# Designing a minibinder for a bacterial YdhG-like protein

The starting design is a helical minibinder of 82 residues, set against a bacterial YdhG-like domain-containing protein. Every complex here is a computed model, and every outcome is a prediction drawn from those models rather than a measurement.

Target sequence: MSRAPEIDEYHRNLTPEDREICDLLVTEIEQGLPEAAGKVWHAHPVWFLDGNPIVGYHRLKDAVRLMFWSGQSFAGAGLTASGTFQAAEARYLDAAEVDTTALAGWLAESRLIQWDYEHIRTNRGLVKRTDF

Starting design: SQEEEDEELFELLMEKIKKDLKPEIYDFIYNYLKKENKKAFVSDNSFVDEVLKFLKEKGLDEDDFLPHLFTVTMLLFFFKNR

Here is the predicted structure of the unmutated complex.
């Protein structure tokens, strides 16, 4: 699967240190979620399964932040709850901090557990997606 | 009614993010999402660019918004029709 060109453009505008982190993240995400649609969604890389957001990352001032929209439901350790919905995050100061084994585990869990953000209005709130 | 329940859900979701954002940033986002022209906004990937532009124009710190980015963009699904 070819990567959306705007993701490559996002990476090109990073510092070398942040680019190294994001290059590692995108490689692992594409391996763990080969059927996902990846794009720059509202200025940052995000991957979707059947229109539902699964994982994304963006640069903060001092770190690259990785987020899983359903990450609070994962059994794997290493993610920190982020906000009042179901999201959880990890932050990286450099590429050596990216635990690719943990990341592969989270990506595998994201294929099994999805909260249905896409249909939050019609579902009358955030509920687990079924039928995927 | 479904419209009343939709509006109640929207207000609940906005209230959940209110404490994460400085008031001026929250007010901009709330008013942006309530605009009459929100169909252009739903089909547009520039919501975050507009927030960042607002921050720059007001001399506000992007670090007061960016850590909440993905949570805030979840609200865009509320306006997307199935």

The binder leans mainly on its fifth helix, which runs from the target's His44, His58, Met67 and Trp69, past Trp41 and His42, to Tyr117 and Arg121. Its first helix lies alongside, against the target's Phe85, Ile120, Arg121 and Arg124. Each mutant is made from the working design, meaning the best so far, and compared with it. Mutations are always in the binder.

1. The first mutant has proline in place of Phe70, a fifth-helix residue that touches the target's His44, Tyr57, His58, Met67 and Trp69. It ranks about level with the starting design, which stays. Proline sits against the target's Met67, Trp69 and Ala87, suggesting that the large ring adds little despite its broad contact.

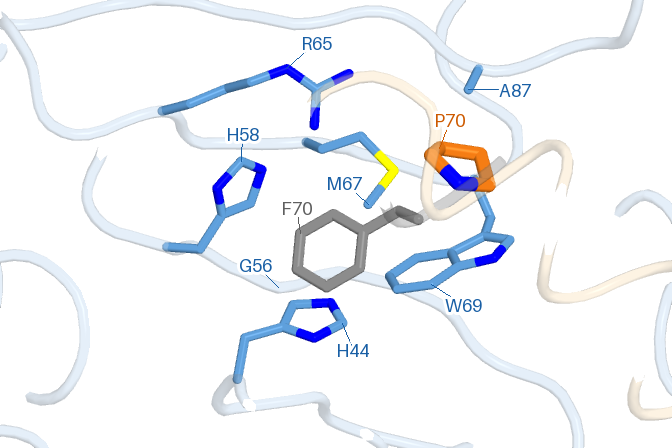
Proline (orange) in place of Phe70 (gray), with target residues in blue, including His44, Met67, Trp69 and Ala87. Each close-up shows one of several predicted models, with close polar atoms joined by dashes; the text counts only contacts that most of the models share.

2. Valine goes in place of Leu13, serine in place of Leu69, lysine in place of Phe70 and aspartate in place of Phe77. The old side chains cover target residues including Phe85, His44, Trp69 and Trp41, respectively. Predicted affinity falls sharply. The model cannot place this binder reliably, so the loss of so much nonpolar surface is only a plausible cause.

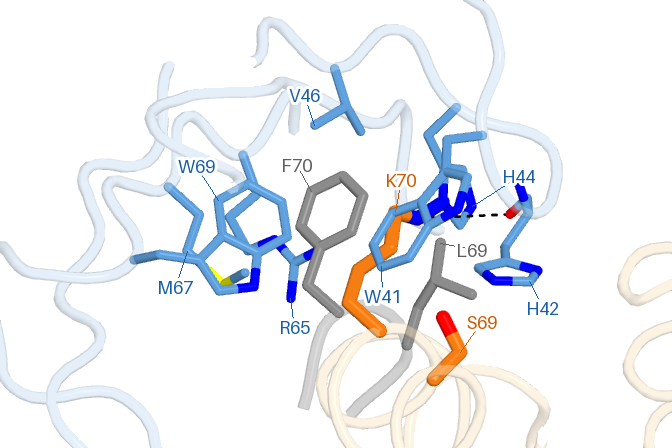
Lysine in place of Phe70 and serine in place of Leu69, with the target's His44, Arg65, Met67 and Trp69.

3. Next comes isoleucine in place of Phe77, whose ring reaches from the fifth helix to the target's Trp41, Pro53, Tyr117 and Glu118. This scores below the working design. Isoleucine keeps the same neighbors, so the contacts offer no clear explanation, though its branched shape may fit them less well.

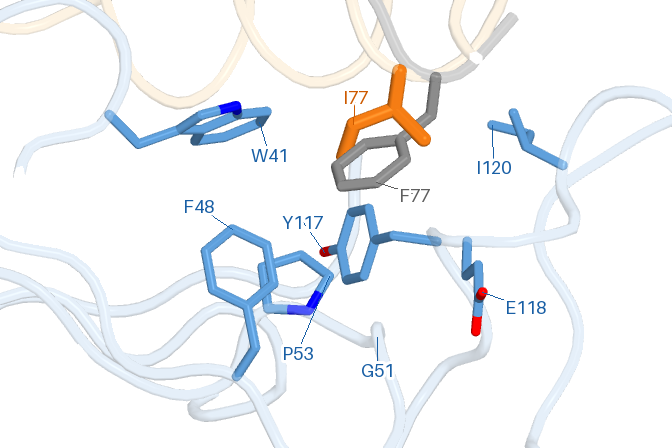
Isoleucine in place of Phe77, with the target's Trp41, Pro53, Tyr117 and Glu118.

4. This mutant has tyrosine in place of Met74, which rests on the target's Phe85 and Tyr117 from the middle of the fifth helix. The change is computed to be unfavorable. Tyrosine leaves Phe85 for the target's Trp41, Phe48 and Pro53, and hydrogen bonds to the backbone of its Gly51. The rigid ring may be too bulky for this position.

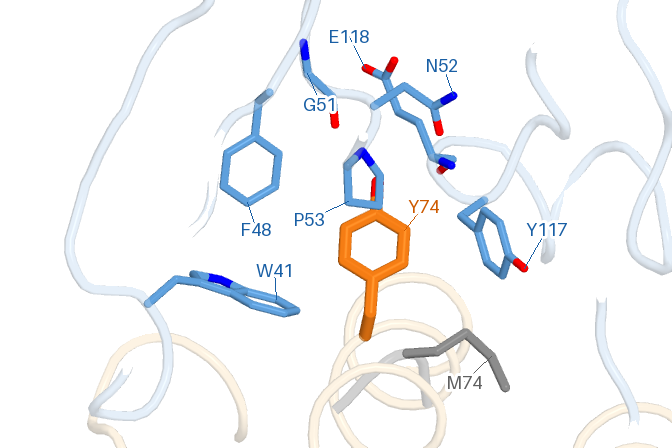
Tyrosine in place of Met74, with the target's Trp41, Phe48, Gly51, Pro53 and Tyr117.

5. Isoleucine goes in place of Phe78, which lies against the target's Arg121 and bonds to it through the binder's backbone. The ranking is essentially unchanged, and Phe78 stays. Isoleucine only grazes the target's Ile120 and Arg121, so close packing at this spot late in the fifth helix seems dispensable.

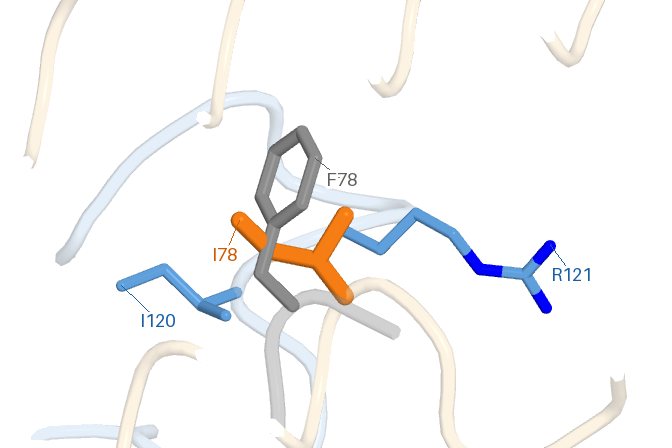
Isoleucine in place of Phe78, with the target's Ile120 and Arg121.

6. Methionine in place of Gln2, which has no lasting target contact, is paired with tyrosine in place of Phe70, the ring between the target's His44 and Trp69. The pair scores about even with the working design and is not kept. Met2 stays off the interface, while Tyr70 touches the target's Met67 and Trp69. One aromatic ring appears to serve about as well as the other.

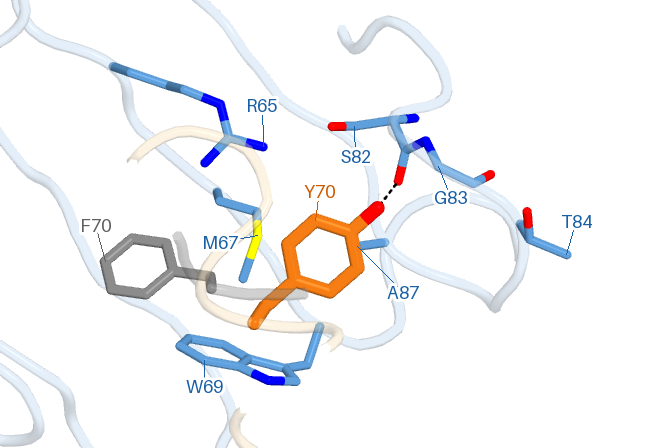
Tyrosine in place of Phe70, with the target's Arg65, Met67, Trp69 and Ser82.

7. Glutamate in place of Phe70 puts a charge where the ring meets the target's His44, His58, Met67 and Trp69. Predicted affinity rises sharply, and this becomes the working design. Glu70 forms a salt bridge with the target's Arg65 and a hydrogen bond with its Ser82, while lying against its Met67, Trp69 and Ala87. Glutamate probably suits this mixed site because its carbon stem packs while its tip reaches polar partners that phenylalanine cannot satisfy.

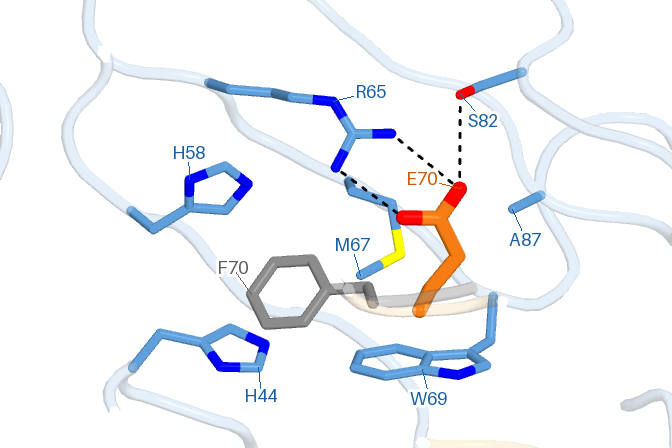
Glutamate in place of Phe70, with the target's Arg65, Met67, Trp69, Ser82 and Ala87.

8. This mutant carries tryptophan in place of Asp49, glutamate in place of Pro67, valine in place of Glu70 and leucine in place of Thr73. In that order, the old residues brush the target's Ala43, touch Leu60, pair with Arg65, and rest on Trp41 and His42. It ranks lower. Glu67 gains salt bridges to the target's Arg65 and Arg91, Leu73 adds contact with its Trp69, and Trp49 finds no steady partner. Val70 cannot make glutamate's polar bonds, a likely cost, though the mutations are not separated.

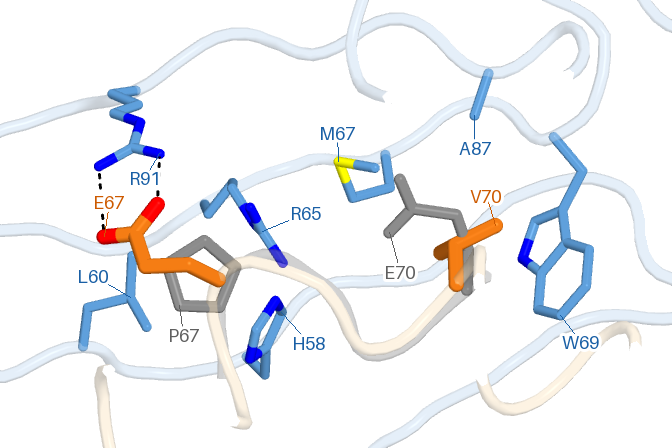
Valine in place of Glu70 and glutamate in place of Pro67, with the target's Arg65, Met67, Trp69 and Arg91.

9. Aspartate goes in place of Glu5, lysine in place of Asp6, alanine in place of Val48 and tyrosine in place of Met74. The two first-helix acids pair with the target's Arg124 and Arg121, Val48 touches its His42 and Ala43, and Met74 meets its Phe85, Tyr117 and Ile120. The mutant scores far below the working design. Both salt bridges vanish, Ala48 keeps only the target's His42, and Tyr74 extends to its Leu126. Lost charge pairing and added bulk may both contribute.

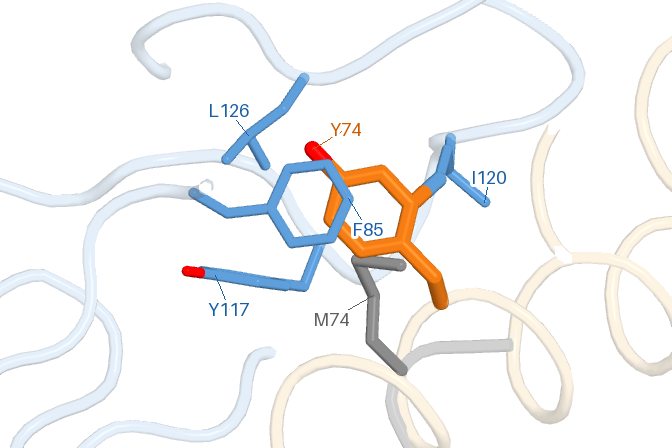
Tyrosine in place of Met74, with the target's Phe85, Tyr117, Ile120 and Leu126.

10. In the fourth helix, isoleucine goes in place of Asp63, which touches the target's Leu60 and Lys61 and hydrogen bonds to that lysine's backbone. Predicted affinity falls steeply. Isoleucine keeps the packing but cannot make the bond, and the binder's Asn45 loses its hold on the target's Val40, Trp41 and His42. The missing bond may help seat the whole binder.

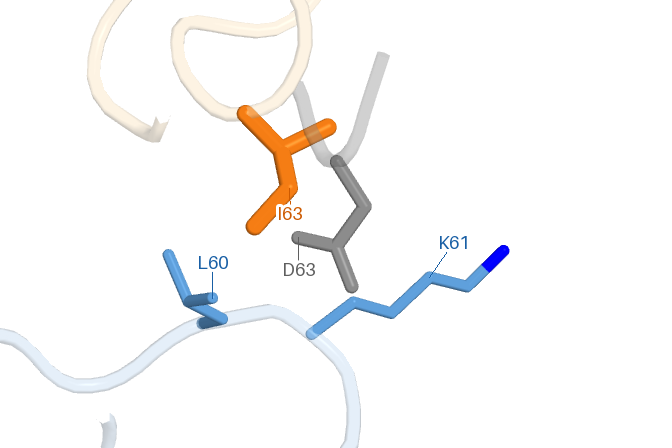
Isoleucine in place of Asp63, with the target's Leu60 and Lys61.

11. At the binder's tail, glutamine goes in place of Arg82, which lies against the target's similarly charged Arg121. Predicted affinity hardly moves, and the working design stands. Glutamine makes only glancing contact there, so the repulsion it removes is probably minor.

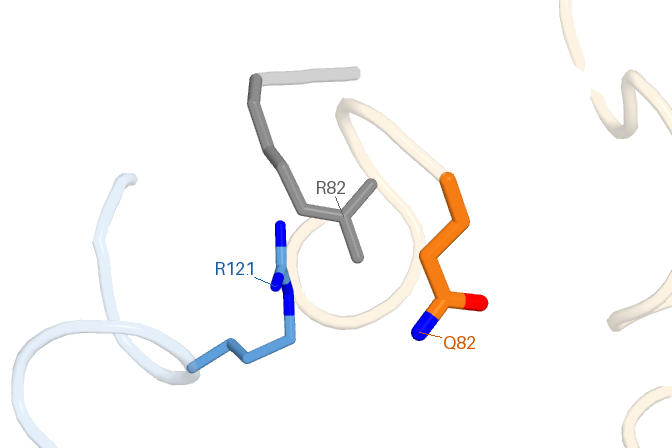
Glutamine in place of Arg82 near the target's Arg121, with the old binder laid onto the new pose.

12. Phenylalanine goes in place of Lys80, which forms a salt bridge from the end of the fifth helix to the target's Glu118. The mutation is computed to be unfavorable. The ring finds no stable contact, so the binder seems to give up a useful charge pair for nothing.

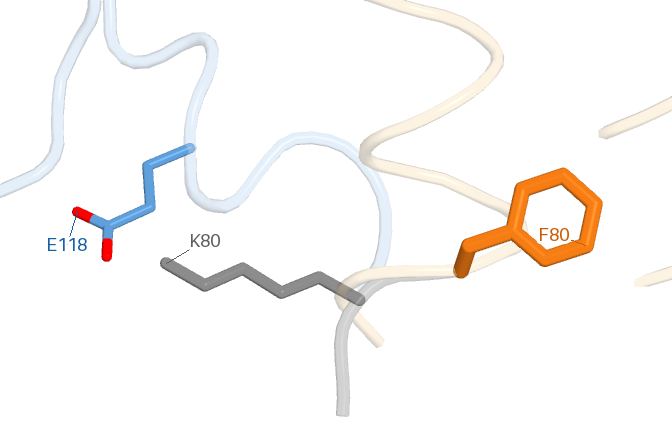
Phenylalanine in place of Lys80, with the target's Glu118.

13. This mutant combines glutamate in place of Pro67, isoleucine in place of Met74, histidine in place of Leu76 and glutamine in place of Arg82. The old residues touch target residues including Leu60, Phe85, His42 and Arg121, respectively. It ranks higher, and all four mutations enter the working design. Glu67 forms a salt bridge with the target's Arg91, His76 hydrogen bonds to its His42, and Gln82 bonds to its Arg121, while Ile74 keeps methionine's neighbors. The added polar contacts plausibly help, but no single mutation can take the credit.

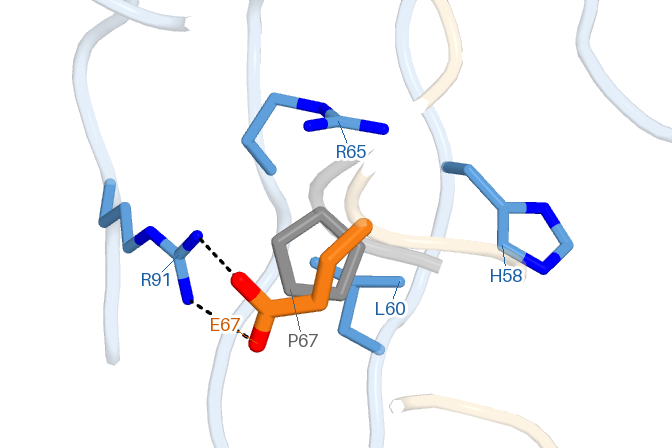
Glutamate in place of Pro67, with the target's His58, Leu60, Arg65 and Arg91.

14. Phenylalanine goes in place of His76 and tyrosine in place of Gln82, residues that hydrogen bond to the target's His42 and Arg121, respectively. The pair is computed to be about neutral and is left behind. Both bonds go, but the packing remains, and the binder's backbone gains bonds to the target's Arg121. Either the lost bonds matter little or the new ones offset them.

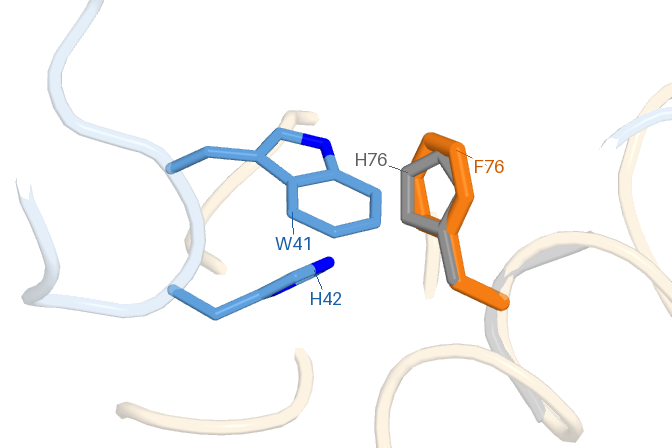
Phenylalanine in place of His76, with the target's Trp41 and His42.

15. Serine in place of Phe77 comes with arginine in place of Gln82. The ring lies on the target's Trp41, Pro53, Tyr117 and Glu118, and the glutamine bonds to its Arg121. This mutant scores above the working design and replaces it. Ser77 hydrogen bonds to the target's backbone from Tyr117 through Ile120, whereas Arg82 hardly reaches the target. Since exchanging arginine and glutamine makes little difference in mutant 11, serine is the likelier cause, its small hydroxyl reaching backbone groups to which neither phenylalanine nor isoleucine can bond.

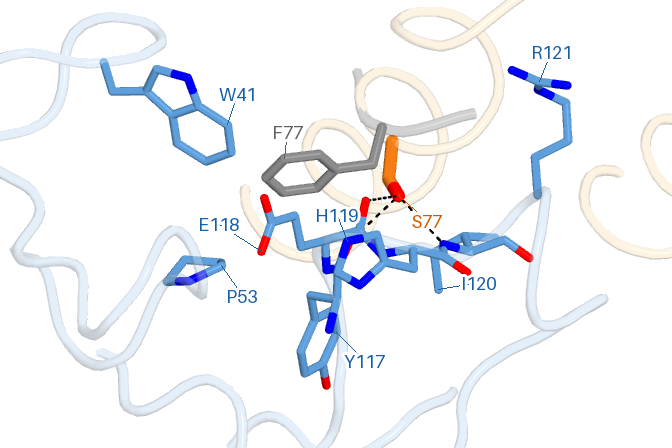
Serine in place of Phe77, with the target's Trp41, Tyr117, Glu118, His119 and Ile120.

16. Glutamate goes in place of Lys16, a first-helix residue touching the target's Thr84 and Phe85, and tyrosine in place of Val42, a loop residue with no steady partner. Predicted affinity falls. Glu16 keeps lysine's contacts and Tyr42 stays clear of the target, so the local contacts do not explain the result. Elsewhere the binder's Asp6 and Leu13 lose some packing, which may reflect a shifted first helix.

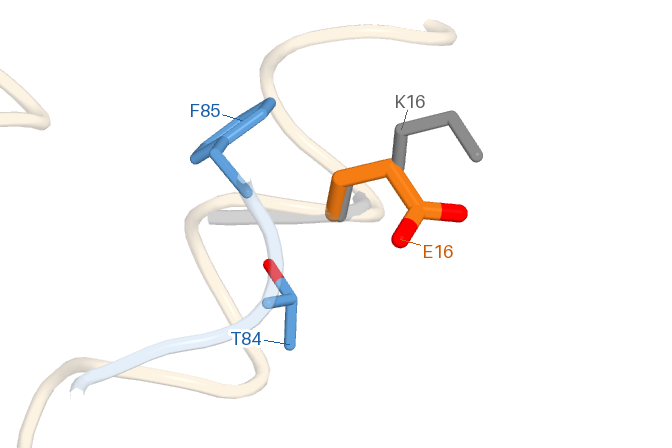
Glutamate in place of Lys16, with the target's Thr84 and Phe85.

17. Glutamine goes in place of Asp63, which still touches the target's Leu60 and bonds to the backbone of its Lys61. The two designs rank about equally, and Asp63 stays. Glutamine preserves both the packing and the bond. Set beside isoleucine in mutant 10, this suggests that hydrogen bonding matters more here than negative charge.

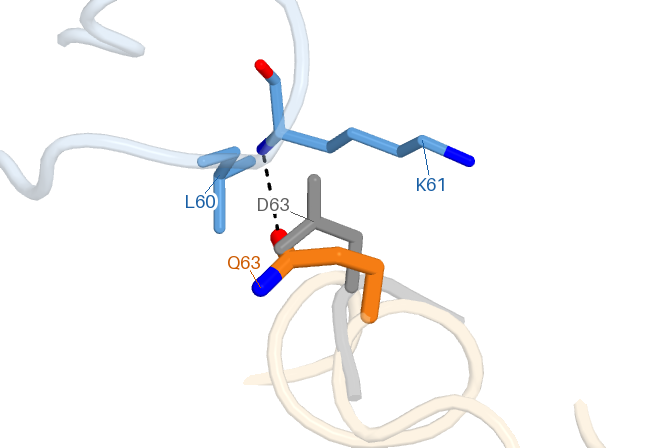
Glutamine in place of Asp63, with the target's Leu60 and Lys61.

18. This mutant has tyrosine in place of Leu9, histidine in place of Leu69, tyrosine in place of Glu70 and glutamate in place of Phe78. Leu9 touches the target's Arg124, Leu69 its His44, Met67 and Trp69, and Phe78 its Arg121. Glu70 by now bonds to the target's Tyr117 and its backbone from Thr84 through Ala87. The mutant ranks far lower. Each new side chain makes polar contacts, including a salt bridge from Glu78 to the target's Arg121, but Tyr70 trades glutamate's network for bonds to the target's backbone at Ser82 and Gly83. That trade is a likely cost, though the other mutations may share the blame.

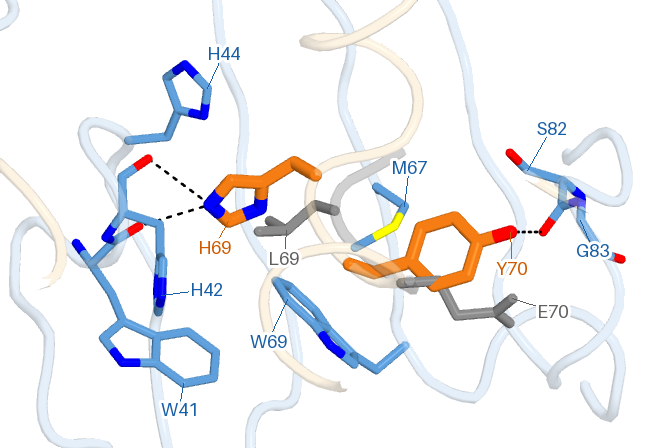
Tyrosine in place of Glu70 and histidine in place of Leu69, with the target's His42, His44, Trp69, Ser82 and Gly83.

The best design overall is mutant 15, which ranks far higher than the start. It differs from the starting design by Glu67, Glu70, Ile74, His76 and Ser77, and its interface is modeled with confidence.

Final design: SQEEEDEELFELLMEKIKKDLKPEIYDFIYNYLKKENKKAFVSDNSFVDEVLKFLKEKGLDEDDFLEHLETVTILHSFFKNR

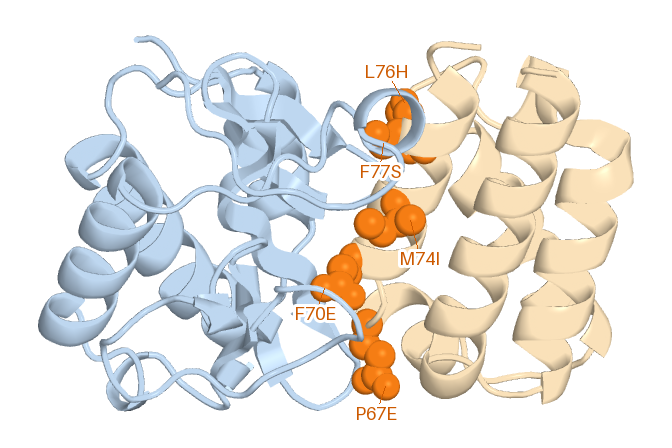
The whole final complex, with the target in pale blue, the binder in pale orange and the side chains that differ from the start as orange spheres.

Against this target, the predictions favor a helix that combines nonpolar packing with polar side chains able to reach the target's backbone. The clearest preference is for glutamate at binder position 70, which in the final model bonds to the target's loop from Thr84 to Ala87. Position 77 appears to suit a small hydroxyl facing the target's Tyr117 to Ile120, and position 63 a hydrogen-bonding side chain, aspartate or glutamine, for the backbone of the target's Lys61.

Around these anchors, the models favor lysine at binder position 80, with the target's Glu118 as its likely partner. With less certainty, since the evidence comes from combined mutations, they favor glutamate at 67 near the target's Arg91, leucine at 69 and isoleucine at 74 for packing, a ring at 76 against the target's Trp41 and His42, and first-helix acids near its Arg121 and Arg124. Binder positions 78 and 82 look tolerant. The changes to avoid are nonpolar replacements at 63 or 80, tyrosine at 74, isoleucine at 77, and combinations that remove Glu70 or strip several nonpolar contacts at once.